Q: How can a small protein grip a surface where a helix exposes methionine and phenylalanine right beside loops rich in acidic side chains and backbone polar groups? That is the problem at this site on an alpha/beta hydrolase fold-3 domain-containing protein from Dothideomycetes.

The target sequence is: MANKGFAKPWLEFEEELGERILLNPPISNMAEQFMRYGGLMASRYTFPEPDLSVKTEDTTTSHGIKVRIYTPDGYTGGKPVCMYYHGGGWAMGDVNGDDPYSRAISKAGGIVVVSVEYGLAPDNKYQGLMDECFNALQWALDNSKRLNTTEGKFLTAGLSAGGQLAFAVALRARDASIDGLVGVVALIPVTVHPDGVPEKLQSGYTAMEEHDQHTVNTAGAMRDFWKAFGAPPTDTYGSPLLHPGIKDLKKVYMAVAGHDTLRDDGVLMNKMLEDARVPVKFDFYDGYPHFFFAWPSPKLAEPQKQFMNNLAEGVKYVLAE

The starting minibinder, 63 residues long, is: MRPRPIRINMKPGELYYLAMFLSQFARFFESPDDILSFFDLTPEEYEALRKVLEELVEERRRR

The two are predicted to dock like this:
């Protein structure tokens, strides 16, 4: 396995595993591959224990969508609610898979997190999926007394495809005149359909080709996820990079992986936010592929710790003022 | 043809978490047995995991 500028811990992990983690379309094959990679992790490594200083409750919203509510120990109320949208290319993943990040956000911010079990593509396509995510925000805002959160105040958070949802829900709330957004936490986010990249930005959109075979979310995998999701390439919620309302996102924390087909999704979004004078804290993980922090190999312990510490600081950044 | 089944060295408390991870893939297979065929399991492991997996798959379907 050639060193193509990969970080040393990642090369050591790949050598230990004996293969590179890549998904190949169609979606059914990618699901089998992801299941196989999970099995390999379970056979080789010990999963970290959940942080039980954060308590959880599973419930169903008034719109019939399951959510998990995270409340940190010692919570006394009076904070915004954080909506969390999990990763998995809109077609895979669940609240359980992103549980460590929801707990970390809840703990670092001293805030309630509501993680959304949205219906998955292709069975639940773009419009329905987006509606469920937005309706879950509405439910959380309508239930601020139950959640012991500040009325009307919220932030959104998400990972990968869930990062796209975090931006999209925030922008949809803005367009609906819901004024209480305090910021967005976006972890290795999708921000633009590859066929929706404006001409003036295309010279900065090279990672999809460059890192196609460097990362679990290959170019073919990303295109198949987009196909299953069904968002039109230039739709400004599906591709929040394109939305003129990004100037109103308040504060953004963004983490970006350098050896990722989505590198430029994050880099271009950072540039557009900076040009719009939106405060951004931006953490770049040079030489690491998508999802590098999720694999429980001891070879990756140091970069995983760095990612989690930086996430904590990013949450505090978004909540500061 | 499928690759050889993966042997999993599960600790006693890990069964539920493995079943939760696997349950998200149910919609890509005809049955829990198709999912479990990816793993080299003792008869005892198979029966225990299958039971929890079936319950979780049914719970997901009721959403």
């Amino acid at each position: 396995m050639a060193n193509k500028g990969f970080a040393k811990p990642w090369l050591e992990f790949e050598e230990e595993l004996g293969e590179r983690i890549l998904l190949n379309p169609p979606i059914s094959n990618m699901a089998e591959q992801f299941m196989r990679y999970g099995g390999l992790m379970a056979s080789r490594y010990t999963f970290p224990e959940p942080d039980l200083s954060v308590k959880t409750e599973d419930t169903t919203t008034s719109h019939g969508i399951k959510v998990r509510i995270y409340t940190p120990d010692g919570y006394t109320g009076g904070k915004p609610v954080c909506m969390y949208y999990h990763g998995g290319g809109w077609a895979m993943g669940d609240v359980n898979g992103d549980d460590p990040y929801s707990r970390a956000i809840s703990k670092a911010g001293g805030i309630v997190v509501v993680s959304v079990e949205y219906g998955l593509a292709p069975d639940n396509k773009y419009q329905g999926l987006m509606d469920e995510c937005f309706n879950a925000l509405q439910w959380a805002l309508d239930n601020s007394k139950r959640l012991n959160t500040t009325e009307g105040k919220f932030l959104t958070a998400g990972l990968s495809a869930g990062g796209q949802l975090a931006f999209a829900v925030a922008l949809r709330a803005r367009d609906a005149s819901i004024d209480g957004l305090v910021g967005v936490v976006a972890l290795i986010p999708v921000t633009v359909h590859p066929d929706g990249v404006p001409e003036k930005l295309q010279s900065g959109y090279t990672a999809m080709e460059e890192h196609d075979q460097h990362t679990v979310n290959t170019a073919g995998a990303m295109r198949d996820f987009w196909k299953a999701f069904g968002a039109p390439p230039t739709d400004t919620y599906g591709s929040p990079l394109l939305h003129p309302g990004i100037k109103d996102l308040k504060k953004v924390y963004m983490a970006v992986a350098g050896h990722d087909t989505l590198r430029d999704d994050g880099v271009l979004m950072n540039k557009m936010l900076e040009d719009a004078r939106v405060p951004v804290k931006f953490d770049f993980y040079d030489g690491y592929p998508h999802f590098f922090f999720a694999w429980p190999s001891p070879k990756l312990a140091e970069p995983q710790k760095q990612f989690m510490n930086n996430l904590a600081e990013g949450v505090k950044y978004v909540l500061a003022e | 043809m499928r690759p050889r089944p993966i042997r999993i060295n599960m600790k006693p408390g890990e069964l539920y978490y493995l079943a939760m991870f696997l349950s998200q893939f149910a919609r890509f297979f005809e049955s829990p047995d198709d999912i479990l065929s990816f793993f080299d399991l003792t008869p005892e492991e198979y029966e225990a995991l299958r039971k929890v997996l079936e319950e979780l798959v049914e719970e997901r379907r009721r959403r």

A: It has to cover nonpolar surface while making up for any water it strips from polar groups. Every structure here is predicted, and every verdict on binding is computed from those structures rather than measured. Each trial makes replacements in the incumbent, the best design so far, and is compared with it.

Q: What does F39->Y do in the binder's loop after helix 2?

A: The modelled interaction gets stronger. Binder F39 rests against target M35. Tyrosine keeps that contact, reaches target G39 and hydrogen-bonds to the M35 backbone, so its hydroxyl probably anchors a ring that is already well placed. Elsewhere, binder I6 and Y17 gain contacts while F21 and Q24 lose some. Y39 joins the incumbent.

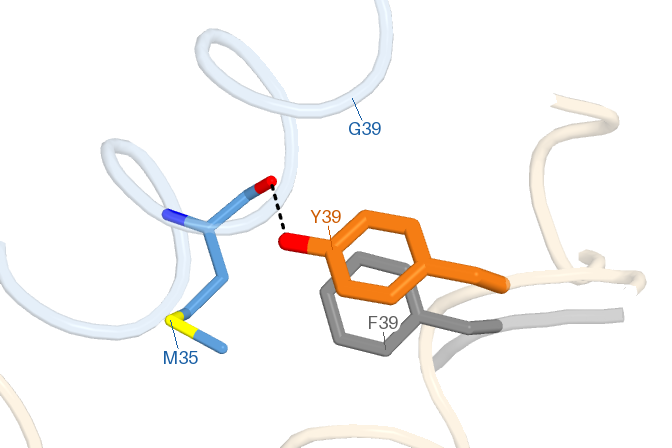
F39->Y is shown by target M35 and G39, with the old side chain gray, the new one orange and target residues blue. Throughout, dashed lines are the polar contacts of just the one model drawn; the text counts only contacts that most of the models share.

Q: What about I35->A in binder helix 2?

A: It is strongly disfavored by the calculation. Binder I35 also lies against target M35, and with alanine no reliable bound arrangement emerges. Losing nonpolar bulk around the methionine is a plausible cause, though there are no new contacts to inspect.

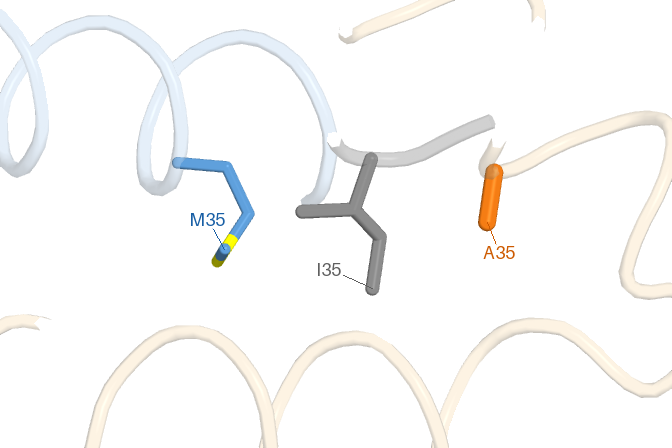
I35->A is shown beside target M35.

Q: How do F25->Y in binder helix 1 and F29->L in the following loop fare together?

A: The modelled interaction gets much weaker. In the incumbent, F25 sits among target A31, F34, M35 and M92, while F29 covers target E32 and M35. The variant cannot be placed with confidence. A hydroxyl in nonpolar surroundings or the loss of a ring could be responsible, and this trial cannot separate them.

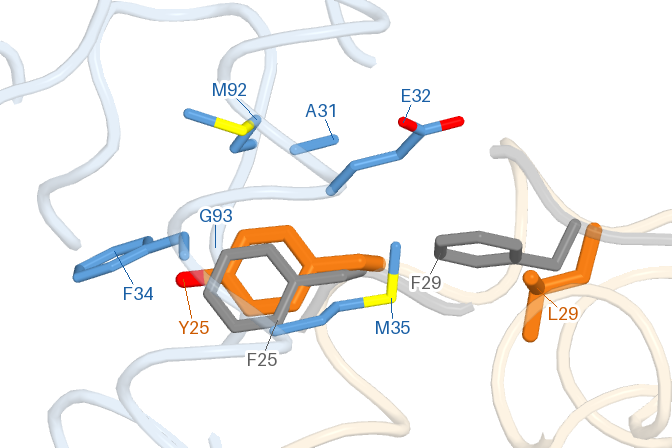
F25->Y and F29->L are shown with target A31, E32, F34, M35 and M92.

Q: And I6->F, in the binder's opening loop?

A: The calculation disfavors it heavily. Both side chains touch target R36, G39 and L40, so the contacts do not explain the loss. A flat ring may suit this surface less well than a compact, branched chain.

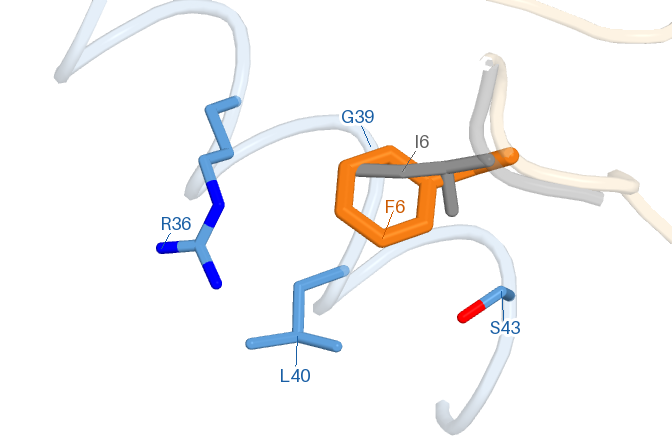
I6->F is shown with target R36, G39, L40 and S43.

Q: What happens with F25->L alone?

A: The modelled interaction is far weaker. Phenylalanine fills the patch formed by target A31, F34, M35 and M92, whereas leucine yields no trustworthy complex. Leucine is also nonpolar, which suggests that the ring's size or shape matters.

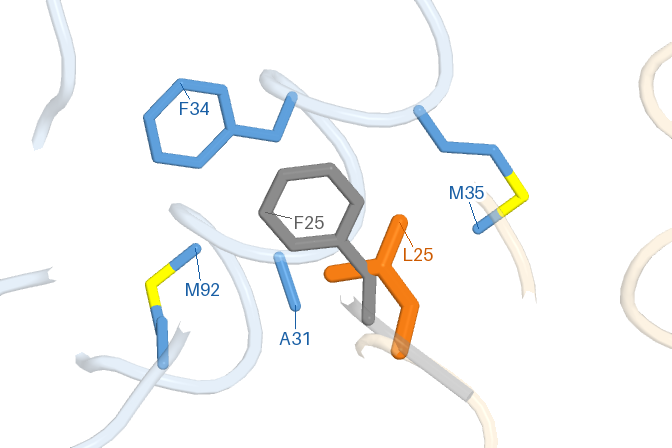
F25->L is shown among target A31, F34, M35 and M92.

Q: And F25->D?

A: This too is strongly disfavored by the calculation, again with no dependable placement. Aspartate would remove the ring and bring a charge to the same nonpolar patch, where shedding its water is likely to be costly.

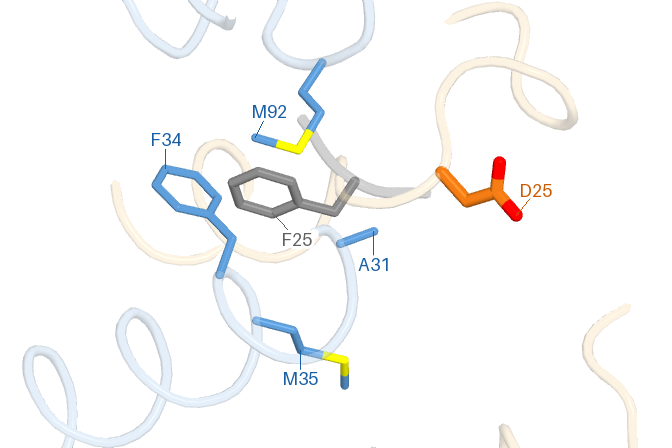
F25->D is shown among target A31, F34, M35 and M92.

Q: What comes of Y17->R in binder helix 1?

A: The modelled interaction gets much stronger. Tyrosine leans on target F47 and P50. Arginine stays against F47, hydrogen-bonds to its backbone and lies along target E49, forming a salt bridge with it. Its long aliphatic stem and charged tip seem to suit a spot where an aromatic residue neighbors an acid. Binder F29 also gains contact with target A31. The incumbent now carries R17 and Y39.

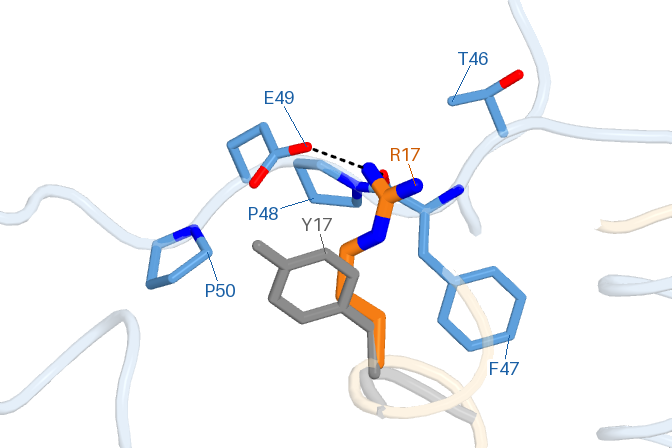
Y17->R is shown with the target stretch from T46 to P50, including F47 and E49.

Q: How about G13->S with L15->Y, early in that helix?

A: The pair is favored by the calculation. Neither position holds a steady contact with the target before or after, so the contacts offer no explanation. An effect on the binder's own conformation is possible, but neither replacement can be credited alone. Both enter the incumbent.

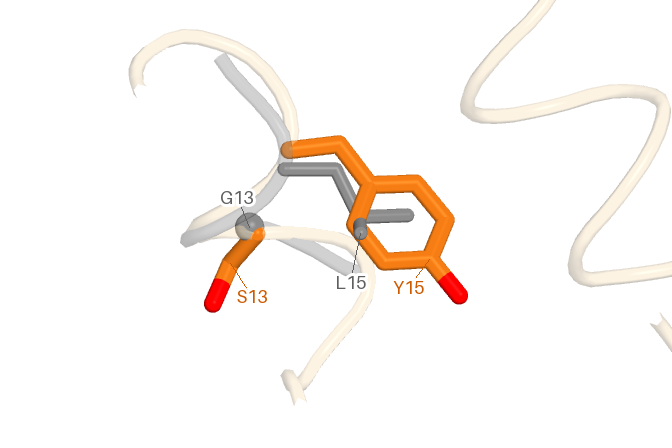
G13->S and L15->Y are shown on the binder, with no target residue close enough to draw.

Q: What does Q24->S do, farther along helix 1?

A: It makes the modelled interaction much weaker. Binder Q24 fits against target G93, D94 and G97, and its backbone hydrogen-bonds to G93 and D94. Serine only grazes D94. Binder I8 and N9 also lose their hold on target A42 and S43, although binder F21 gains target M35. Glutamine's reach may help seat the binder as a whole.

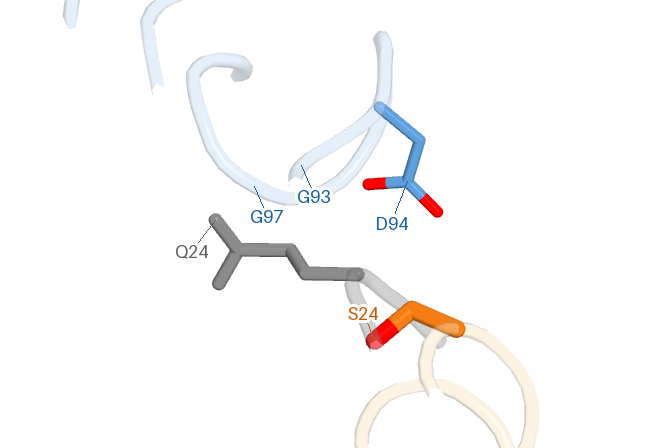
Q24->S is shown with target G93, D94 and G97.

Q: What about R4->E together with I8->P in the opening loop?

A: The modelled interaction gets weaker. Binder position 4 has no lasting target contact with either charge. Binder I8 rests on target A42, while proline merely brushes A42 and S43. Proline's constrained backbone could fit the loop poorly, but this trial alone cannot assign the loss.

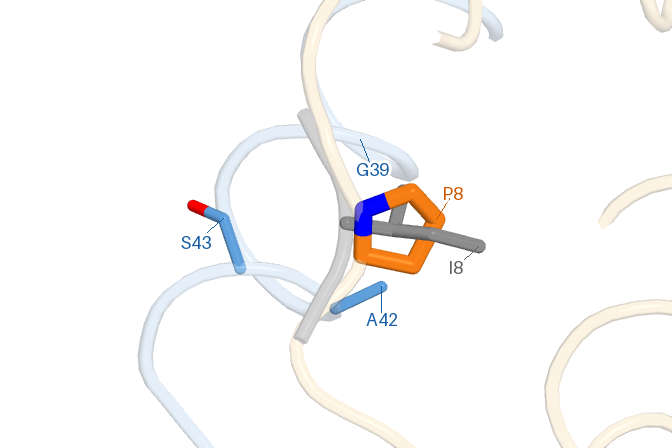
I8->P is shown with target G39, A42 and S43.

Q: And S23->A in helix 1?

A: The calculation disfavors it by a wide margin. Binder S23 hydrogen-bonds to target D94 and N96, and alanine, lacking the hydroxyl, keeps no steady contact. Binder I8 and R17 lose packing too, despite new contacts from binder F21, Q24 and R63. The small hydroxyl appears to be an important polar anchor.

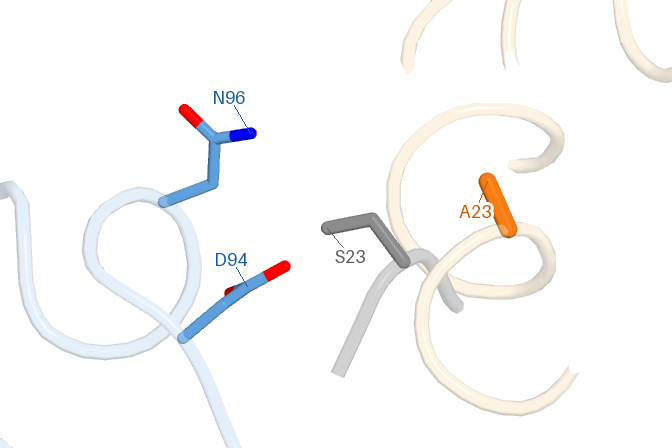
S23->A is shown with target D94 and N96.

Q: How does F25->Q fare?

A: The modelled interaction becomes much weaker. In this incumbent F25 touches target F34, M35 and M92, and glutamine reaches all of them plus A31. Touching the same residues is apparently not enough. Taken with the other replacements here, this suggests that the patch prefers a wholly nonpolar aromatic ring.

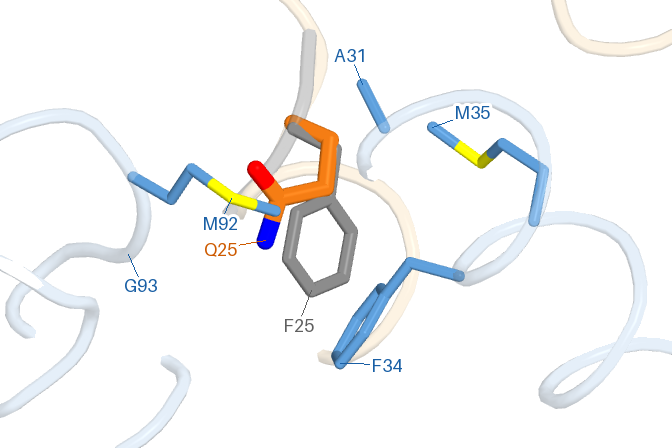
F25->Q is shown with target A31, F34, M35, M92 and G93.

Q: What happens with M20->E in helix 1 plus F38->R in helix 2?

A: Together they are strongly disfavored by the calculation. Binder M20 lies against target N96 and D99, whereas glutamate only hydrogen-bonds to N96. Binder F38 covers target E32 and M35, and arginine keeps M35 while forming a salt bridge with E32. Among other shifts, binder N9 loses its backbone hydrogen bond to target A42. Either replacement could be responsible on this evidence.

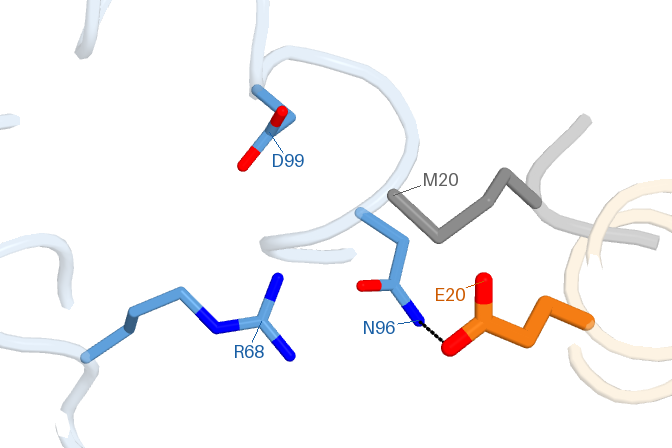
M20->E is shown with target R68, N96 and D99.

Q: What does F38->R do by itself?

A: The modelled interaction is essentially unchanged. The ring's contacts with target E32 and M35 give way to a salt bridge with E32, apparently an even trade. The incumbent keeps F38.

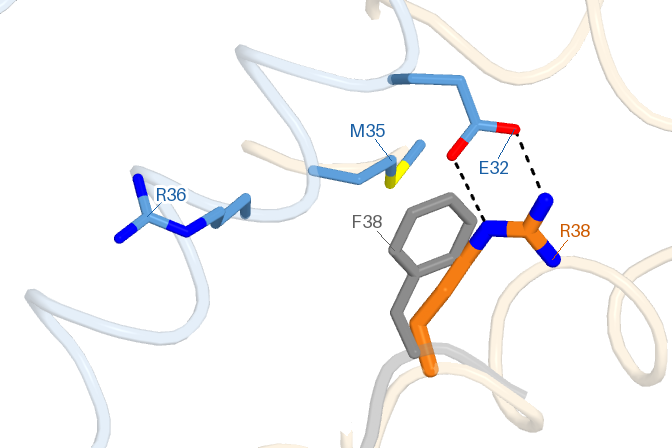
F38->R is shown with target E32, M35 and R36.

Q: And M20->E by itself?

A: The modelled interaction gets much weaker, enough to account for the paired result. Glutamate touches and hydrogen-bonds to target N96 but gives up methionine's contact with target D99. Binder I8 and N9 lose their contacts, while binder F21 and Q24 gain some. A negative charge near target D94 and D99 probably costs more than the hydrogen bond returns.

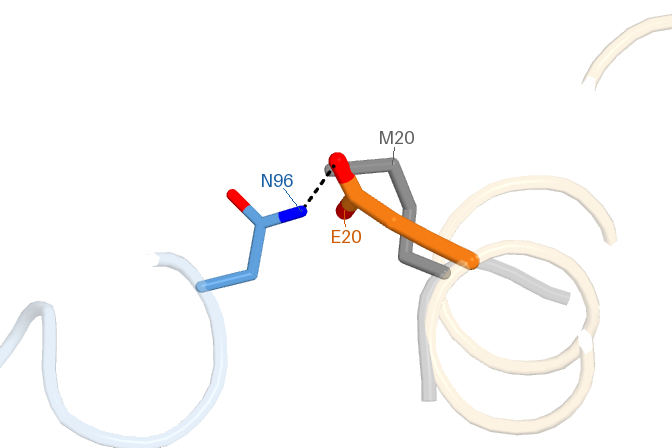
M20->E is shown by target N96, with the old binder laid onto the new pose.

Q: What about I8->P alone?

A: It is heavily disfavored by the calculation. The contact with target A42 disappears and the binder shifts. Binder I6 leaves target R36, G39 and L40, while binder R7 meets target S43 and hydrogen-bonds to the backbones of A42 and Y45. Proline seems to redirect the loop. The loss is milder when R4->E accompanies it, for reasons the contacts leave unclear.

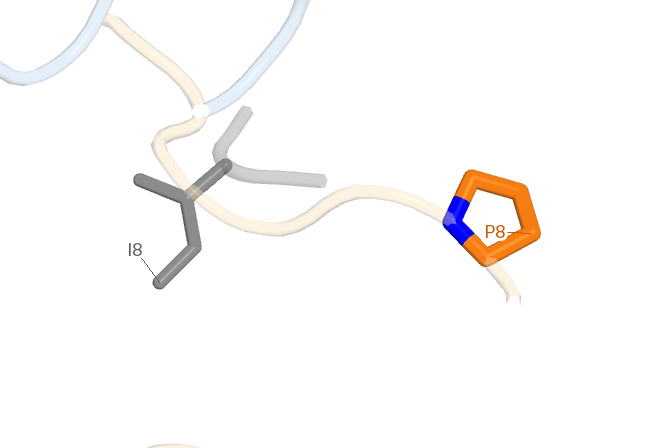
I8->P is shown with the old binder laid onto the new pose and no target residue close enough to draw.

Q: Which design comes out best overall?

A: It is the incumbent carrying G13->S, L15->Y, Y17->R and F39->Y. Its modelled interaction is much stronger than the starting design's, and its interface is predicted with confidence.

Its sequence is: MRPRPIRINMKPSEYYRLAMFLSQFARFFESPDDILSFYDLTPEEYEALRKVLEELVEERRRR

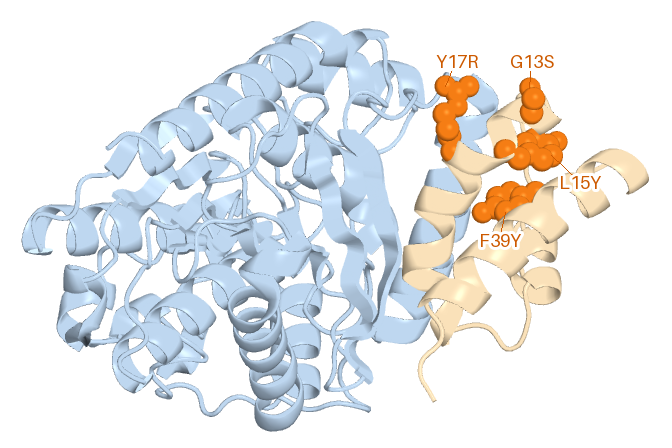
The whole final complex is shown with the target pale blue, the binder pale orange and the side chains that differ from the start as orange spheres.

Q: So what does this target want from a binder?

A: The predictions favor nonpolar cover around target F34, M35 and M92, especially phenylalanine at binder position 25 and a bulky side chain such as isoleucine at 35. Binder F21, L22, F28 and F29 complete that cover, though none is tested alone. At its margins, they favor side chains that combine packing with polar bonds: binder Y39 to the backbone of target M35, and binder R17 to target F47 and E49.

Along the target's acidic stretch, they favor neutral binder residues, namely M20, the hydroxyl of S23 and the long amide of Q24. Binder R27, R60 and R62 form predicted salt bridges with target acids, but no trial probes them. In the binder's opening loop, isoleucine is preferred at 6 and 8, while position 38 accepts phenylalanine or arginine. Binder S13 and Y15 are favored as a pair without any steady target contact.

The predictions argue against smaller or polar side chains at binder position 25, trimming 23, 24 or 35, glutamate at 20, phenylalanine at 6 and proline at 8.